# Fitting a nanobody to a DUF4431 protein

This site on a DUF4431 domain-containing protein from Photorhabdus mixes charged side chains, exposed hydrophobic groups and polar backbone. A binder has to cover the greasy parts while replacing the hydrogen bonds to water that the polar parts give up. All structures and changes in binding described here are computed, and none has been checked by experiment.

Target: MYRRIAAGKTTEHCHEEGQKVTLDGTLLRITYSGPPNYENVENGDIPETYWVLQPDKTIGCAKGAPEWGERNFMQLVVQSKFYNEYRSLVGHRVSVTGTIMYARSGHHHTPIMLETQRIEAVK

Starting nanobody: QVQLVETGGGLVQAGGSLRLSCAASGNISSIEDMGWFRQAPGKQRELVAAIIDRRTPLYADSVKGRFTISRDNTKGSVYLQMNSLKPEDTAVYYCAAVDEGSFLSEDSYWGRGTQVTVSS

Here is the predicted structure of the unmutated complex.
């Protein structure tokens, strides 16, 4: 990391929006509650299902990202034409190459996301 | 492209039953989630039931115990067995499908709907 931060609560591994990264973890398909309330599908909220990365390394900091959402996962933005190519990797360990993207709406269920360029199996 | 066609709607007396069917055609191999939504006059469209991850059912509280959703993943068909129907179940019922994301997104697929009318 170019910038060194000496403050006591700052983590050593920060992800900035627009940063290209390759991260290892588990590829999951998770159903979240969507509009209108983003609370509970049984009360009428629409289910939303996204691929997420559960990274091997804890996400340390992302000072521009919102404080809401599922902090232990990174929601993936995957072009629709690639879902069939990657579908067999769901539930397995993967390496994801992509660009860091911060959540901006209720449809973004993790504060830090990846605009996905490639997903590969990891032994 | 995926096309969805609903059948099985109609007029039924309160307490009766109907079975809705949704046939999917086209590039259906990527469809992971399918479901039924309904819209009554003057109301917003609402979830009735969905099958998530090809197998996990979800139900709105208003229909639990009365409606059963099922899916034939080979045919890409989804069904809604509706028992103990009430006048408040009167609505146009829509079949919907997604491979990823929200049922309300631009990438979701919807049928044209089938009318269900429950007379008291």
């Amino acid at each position: 990391m170019y910038r060194r931060i000496a403050a006591g609560k700052t983590t050593e591994h920060c992800h900035e929006e627009g940063q290209k990264v390759t991260l290892d973890g588990t590829l999951l398909r998770i159903t979240y509650s969507g509009p209108p309330n983003y609370e509970n599908v049984e009360n009428g909220d629409i289910p939303e299902t996204y691929w997420v990365l559960q990274p091997d390394k804890t996400i340390g900091c992302a000072k521009g990202a919102p404080e809401w959402g599922e902090r232990n996962f990174m929601q993936l933005v995957v072009q629709s034409k690639f879902y069939n190519e990657y579908r067999s990797l769901v539930g397995h360990r993967v390496s994801v190459t992509g660009t860091i993207m911060y959540a901006r709406s209720g449809h973004h269920h993790t504060p830090i996301m990846l605009e996905t360029q490639r997903i590969e199996a990891v032994k | 492209q995926v096309q969805l066609v609903e059948t099985g709607g109609g007029l039924v007396q309160a307490g009766g039953s109907l079975r809705l069917s949704c046939a999917a055609s086209g590039n259906i191999s990527s469809i992971e989630d399918m479901g039924w939504f309904r819209q009554a006059p003057g109301k917003q469209r609402e979830l009735v039931a969905a099958i998530i991850d090809r197998r996990t059912p979800l139900y709105a509280d208003s229909v639990k115990g009365r409606f059963t959703i099922s899916r034939d993943n080979t045919k890409g068909s989804v069904y809604l067995q509706m028992n103990s129907l009430k006048p408040e179940d009167t609505a146009v019922y829509y079949c919907a499908a997604v491979d990823e994301g929200s049922f309300l997104s631009e990438d979701s697929y919807w049928g044209r709907g089938t009318q269900v009318t429950v007379s008291s």

Numbering is sequential along each chain and follows no antibody scheme. Each mutant is compared with the template, the best design so far. Target residues are labelled as such; all others belong to the nanobody.

## CDR3 and the neighbouring loops

What do Asn27Ser and Glu100Gly do together?

Prediction: The mutant ranks higher and becomes the template. In CDR3, Glu100 forms a salt bridge with target Arg29 and lies against target Trp51 and Tyr83. Glycine gives up those side-chain contacts, but there are now backbone hydrogen bonds from Gly100 to target Trp51 and from Gly101 to target Arg29. A more flexible loop may settle better, although a contribution from position 27, which has no lasting contact either way, cannot be excluded.

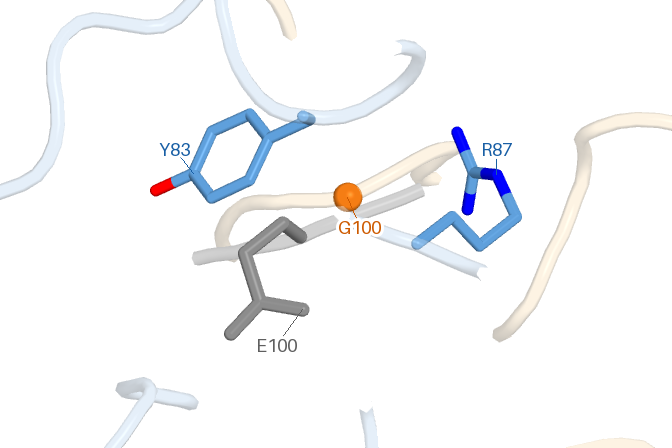
Glu100Gly near target Tyr83 and Arg87, with the old binder overlaid on the new pose (old side chain gray, new orange, target blue). In every panel, a dashed line is a polar contact in that particular model; the text goes by what most predictions agree on, which may be fewer bonds.

How does the combination Ile52Gln, Asp99Trp, Gly100Glu and Asp107Ser fare?

Prediction: It falls far behind, with no reliable binding geometry. In the template, Asp99 has a backbone hydrogen bond to target Arg87, and Asp107 rests on target Ser80. Enlarging two adjacent CDR3 residues may crowd the loop.

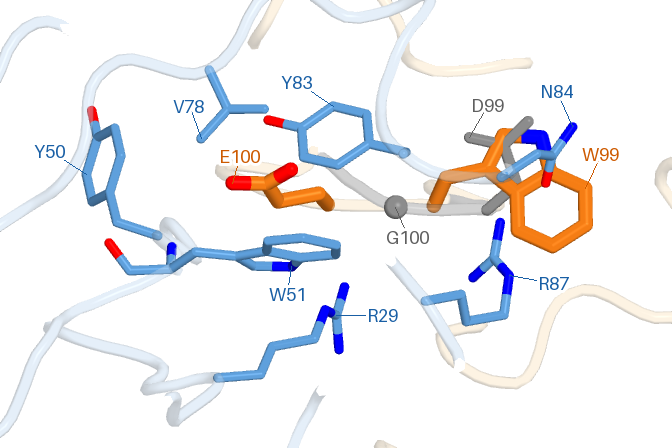
Gly100Glu and Asp99Trp on the template's pose, near target Arg29, Trp51 and Arg87.

What follows from Ser30Asn, Val98Asn, Asp99Asn and Leu104Gly?

Prediction: The set is harmless, ranking about level, and is not kept. Asn30 adds a hydrogen bond to target Asn84, while Gly104 loses leucine's contacts with target Pro35, Ile46 and Glu48. Gain and loss may cancel.

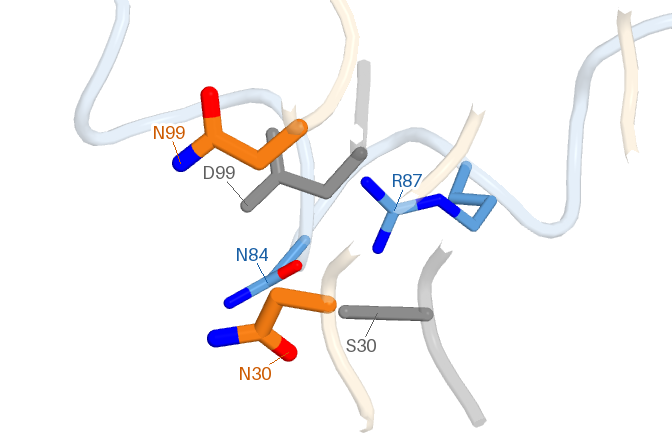
Ser30Asn and Asp99Asn beside target Asn84 and Arg87.

What happens with Gly100Arg and Gly101Ala?

Prediction: The pair is far inferior by the score and cannot be placed with confidence. The glycines make backbone hydrogen bonds to target Trp51 and Arg29. Side chains could restrict that conformation, and arginine brings positive charge toward the target's own arginines.

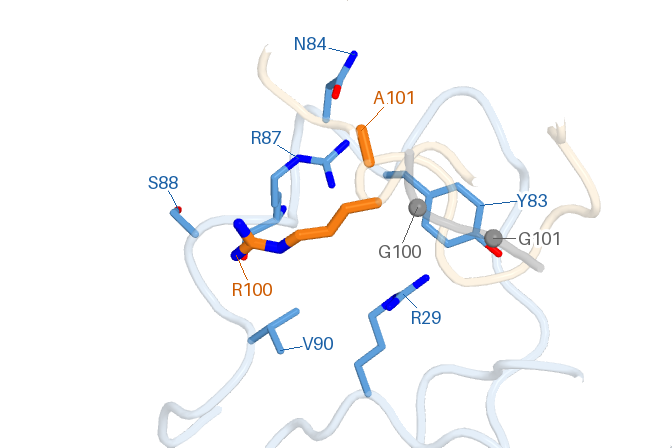
Gly100Arg and Gly101Ala on the template's pose, near target Arg29 and Arg87.

## The loops around target Arg29 and Arg87

How do Ser30Asn in CDR1 and Arg54Tyr in CDR2 affect binding?

Prediction: Predicted affinity is higher, and both mutations enter the template. Each new residue only grazes target Arg87, but the nanobody shifts, letting Glu32 pair with target Arg29 and Ser27 hydrogen-bond to target Asn84. Removing a positive charge near this basic patch plausibly helps.

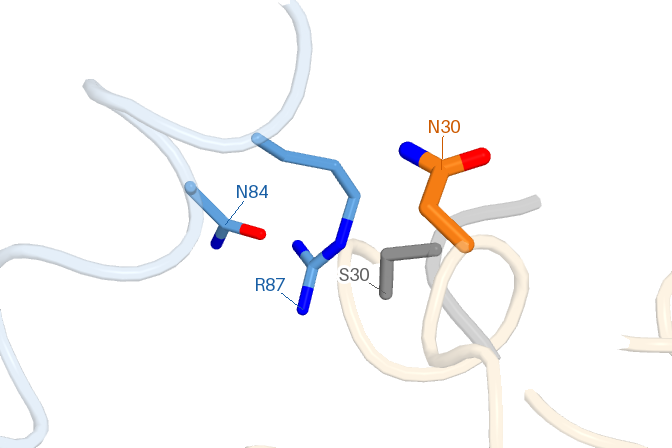
Ser30Asn beside target Asn84 and Arg87.

Where do Asp33Ser and Leu104Phe leave the design?

Prediction: It ranks lower. Ser33 loses aspartate's salt bridge to target Arg29 and hydrogen bond to target Thr49, and the pose moves. Phe104 reaches target Pro35 as well as Ile46, apparently too little to compensate.

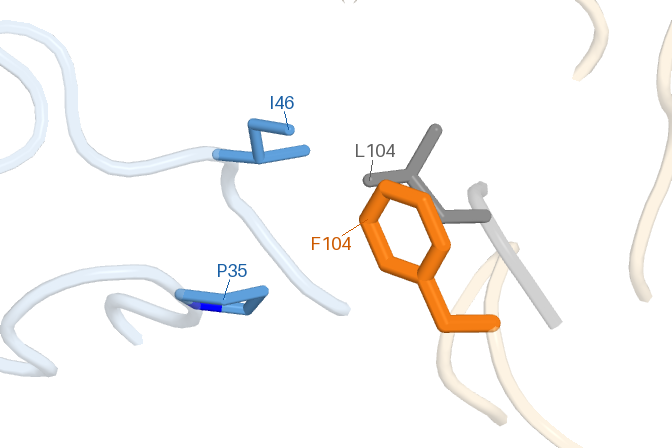
Leu104Phe beside target Pro35 and Ile46.

What about Glu32Gln with Asp33Val?

Prediction: This mutant comes out far behind, without a dependable pose. In the template, Glu32 pairs with target Arg29 and Arg87, and Asp33 with target Arg29. Neutralising both probably removes much of CDR1's attraction to the site.

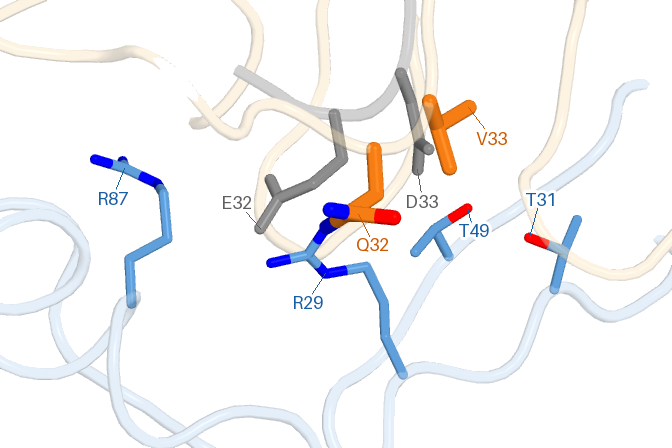
Glu32Gln and Asp33Val with target Arg29, Thr49 and Arg87.

What is the effect of Asp99Lys and Gly101Arg?

Prediction: They are very harmful, leaving the binding mode uncertain. Lysine reverses the charge of a residue paired with target Arg87, and arginine replaces a glycine bonded backbone to backbone with target Thr49. Repulsion and crowding are both plausible.

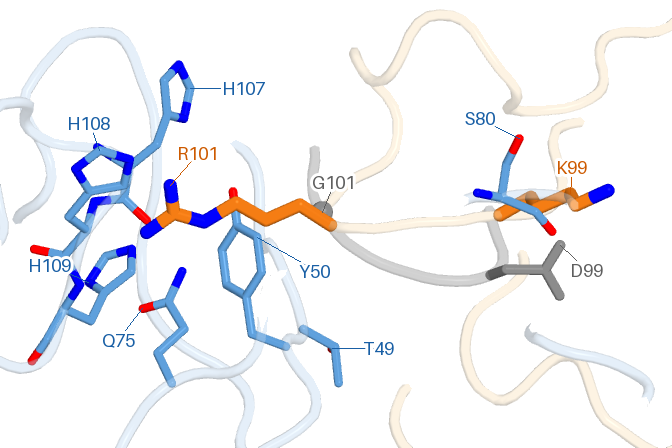
Gly101Arg and Asp99Lys on the template's pose, near target Thr49, Tyr50 and Ser80.

How does a mutant with Glu32Asp, Leu58Val, Tyr59His and Asp99Tyr compare?

Prediction: It is inferior by the score. Asp32 keeps both salt bridges, but Val58 no longer reaches target Pro47. Tyr99 trades a salt bridge for wider packing on the target helix carrying Tyr83, Asn84 and Arg87. The hydrogen bonds from Asp33 to target Thr49 and Asp61 to target Glu42 disappear, so scattered losses may outweigh the new packing.

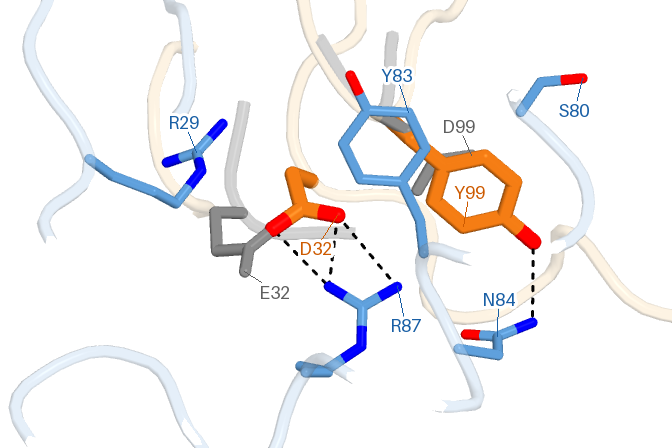
Asp99Tyr and Glu32Asp with target Arg29, Tyr83, Asn84 and Arg87.

What comes of Ser27Asn and Asp53Gly?

Prediction: Computed affinity is lower. Position 27 loses its hydrogen bond to target Asn84, and position 53 its salt bridge to target Arg29. Asn30 picks up the hydrogen bond, which makes the missing charge the likelier cost.

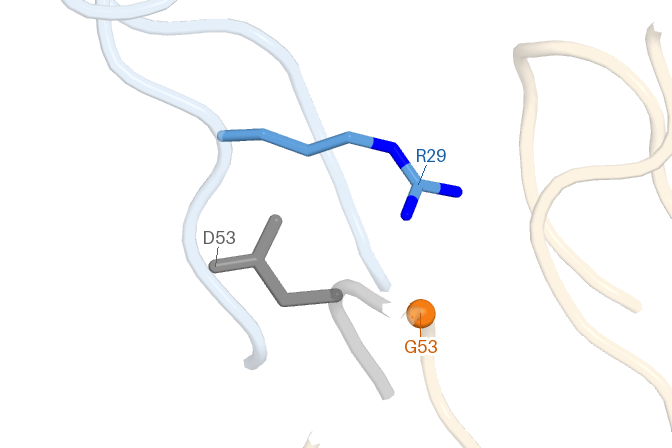
Asp53Gly beside target Arg29.

## Across the target's strands

How do Leu58Val and Gly100Val rank?

Prediction: They rank far lower, and no trustworthy complex emerges. Leu58 covers target Val41 and Pro47, while Gly100 skims target Thr49 and Tyr83. An earlier mutant still docks with Val58, so suspicion falls on the branched side chain at 100.

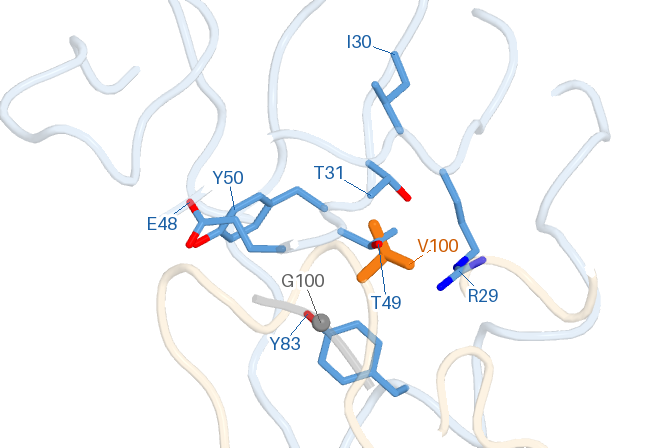
Gly100Val on the template's pose, near target Arg29, Thr49 and Tyr83.

What do Glu32Ile and Asp33Glu change?

Prediction: The mutant is far inferior by the score, with its position unresolved. Isoleucine cannot replace Glu32's salt bridges. Glu33 keeps its charge but may be too long to engage target Arg29 and Thr49 together.

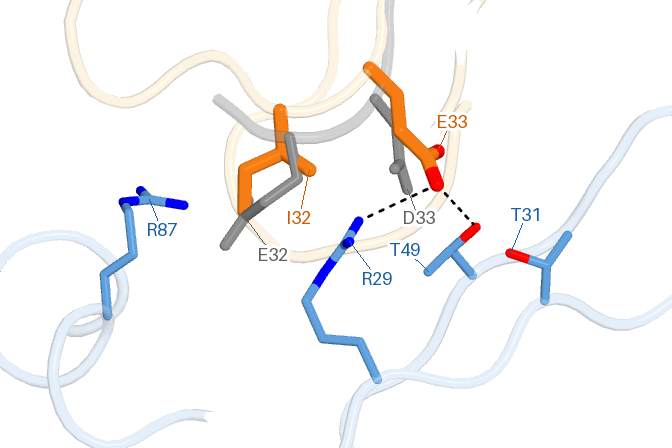
Glu32Ile and Asp33Glu with target Arg29, Thr49 and Arg87.

What results from Glu32Asp, Asp53Leu, Ser102Arg and Phe103Tyr?

Prediction: The set is very harmful and yields no convincing pose. Leu53 removes a charged partner of target Arg29, Arg102 adds bulk where serine brushes the target strand, and Tyr103 adds a hydroxyl to a ring lying on target Ile46 and Pro47. Any of these could contribute.

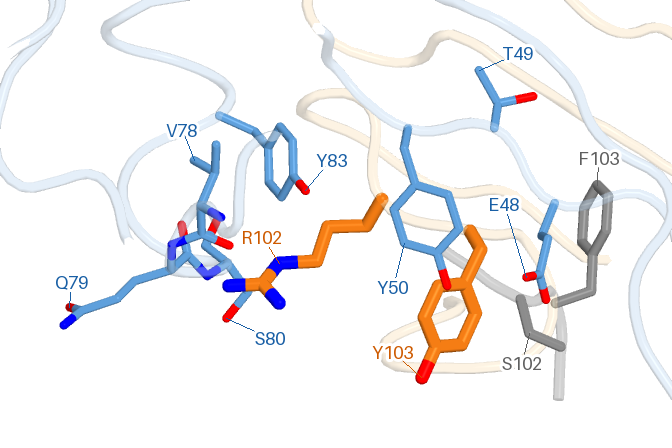
Phe103Tyr and Ser102Arg on the template's pose, near target Glu48, Thr49 and Tyr50.

And Ile31Leu, Asp33Val, Ile52Leu and Asp53Val?

Prediction: This mutant lands far behind, without a credible placement. Two aspartates paired with target Arg29 become hydrophobic, probably leaving its charge poorly compensated. Leu52 might also disturb isoleucine's fit against target Thr31 and Pro47.

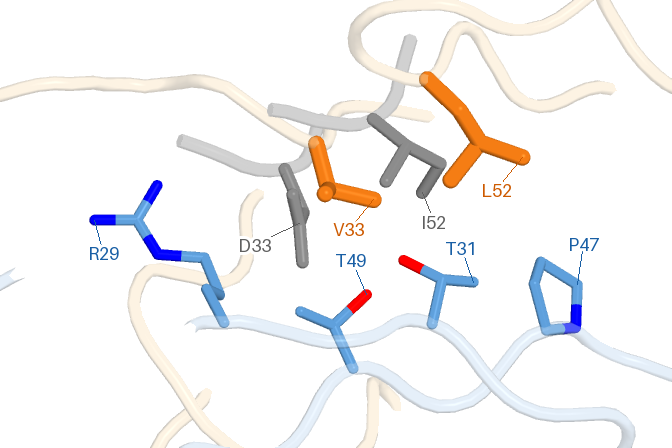
Ile52Leu and Asp33Val with target Arg29, Thr31, Pro47 and Thr49.

## From target Pro47 to the Tyr83 helix

How does the template respond to Ala50Met and Asp99Asn?

Prediction: Expected affinity is lower. Met50 makes fuller contact with target Pro47, but Asn99 offers target Arg87 a hydrogen bond in place of a salt bridge. The nanobody also shifts and Glu32 loses its salt bridge to target Arg29, which may add to the cost.

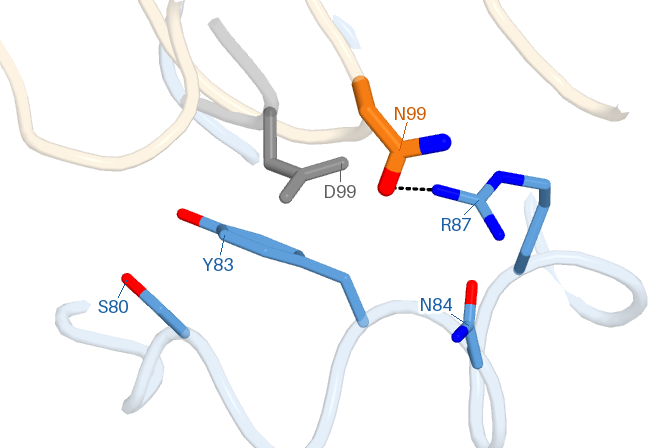
Asp99Asn with target Ser80, Tyr83, Asn84 and Arg87.

What do Tyr59Lys, Val98Gly, Asp99Val and Leu104Gly bring?

Prediction: The mutant is far superior by the score and becomes the template. Position 104 exchanges packing on target Ile46 for a hydrogen bond between its backbone and that of target Pro47. In the shifted pose, framework residues Phe37 and Gln44 gain contacts with target Pro47 and Pro36, respectively. Val99 gives up the salt bridge to target Arg87, and positions 59 and 98 make only glancing contact. The glycines may let CDR3 reseat, but Leu104Gly also appears in an earlier neutral set, so the credit belongs to the combination.

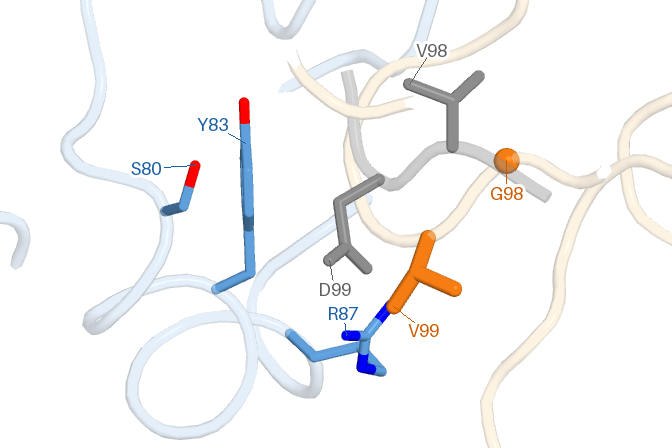
Asp99Val and Val98Gly with target Ser80, Tyr83 and Arg87.

Where do Ile52Val, Leu58Ala, Gly98Glu and Phe103Tyr lead?

Prediction: The design ranks far lower and has no well-defined pose. Ile52 lies against target Tyr2 and Thr31, Leu58 against target Tyr2, Val41 and Pro47, and Phe103 against target Pro47. Shortening the first two probably thins this packing, while Glu98 may constrain CDR3.

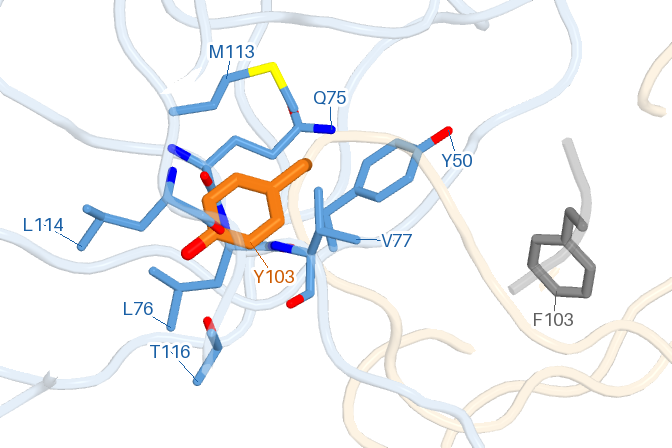
Phe103Tyr on the template's pose, near target Tyr50, Gln75 and Val77.

## The whole interface

The best design carries Asn27Ser, Ser30Asn, Arg54Tyr, Tyr59Lys, Val98Gly, Asp99Val, Glu100Gly and Leu104Gly. It comes out far ahead of the start in the prediction, with a confidently modelled interface.

Final nanobody: QVQLVETGGGLVQAGGSLRLSCAASGSISNIEDMGWFRQAPGKQRELVAAIIDYRTPLKADSVKGRFTISRDNTKGSVYLQMNSLKPEDTAVYYCAAGVGGSFGSEDSYWGRGTQVTVSS

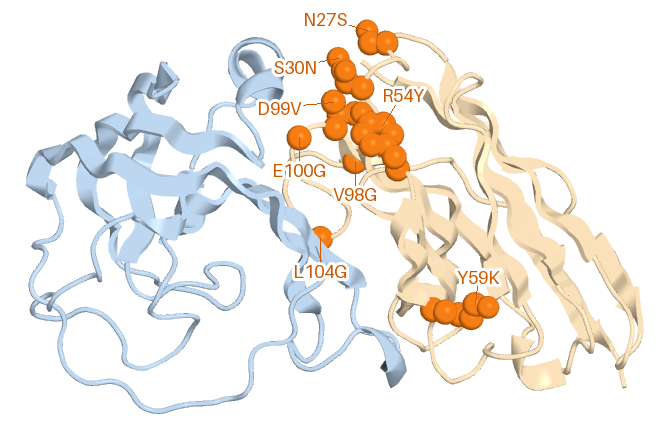
The final complex, with the target pale blue, the nanobody pale orange and side chains that differ from the start as orange spheres.

The predictions favor an acidic cluster facing the target's arginines: Glu32 for target Arg87, and Asp33 and Asp53 for target Arg29. An acid at 99 is dispensable in the right context. They also favor substantial hydrophobic side chains at 37, 47, 52, 58 and 103, covering target Tyr2, Val41, Ile46 and Pro47. In CDR3, small residues at 98, 100, 101, 102 and 104 appear to let the backbone hydrogen-bond to target Arg29, Thr49 and Pro47.

Because every mutant combines changes, these preferences are inferences. They argue against neutralising the acidic cluster, trimming the hydrophobic contacts of CDR2, or placing bulky or positive side chains at positions 100 to 102.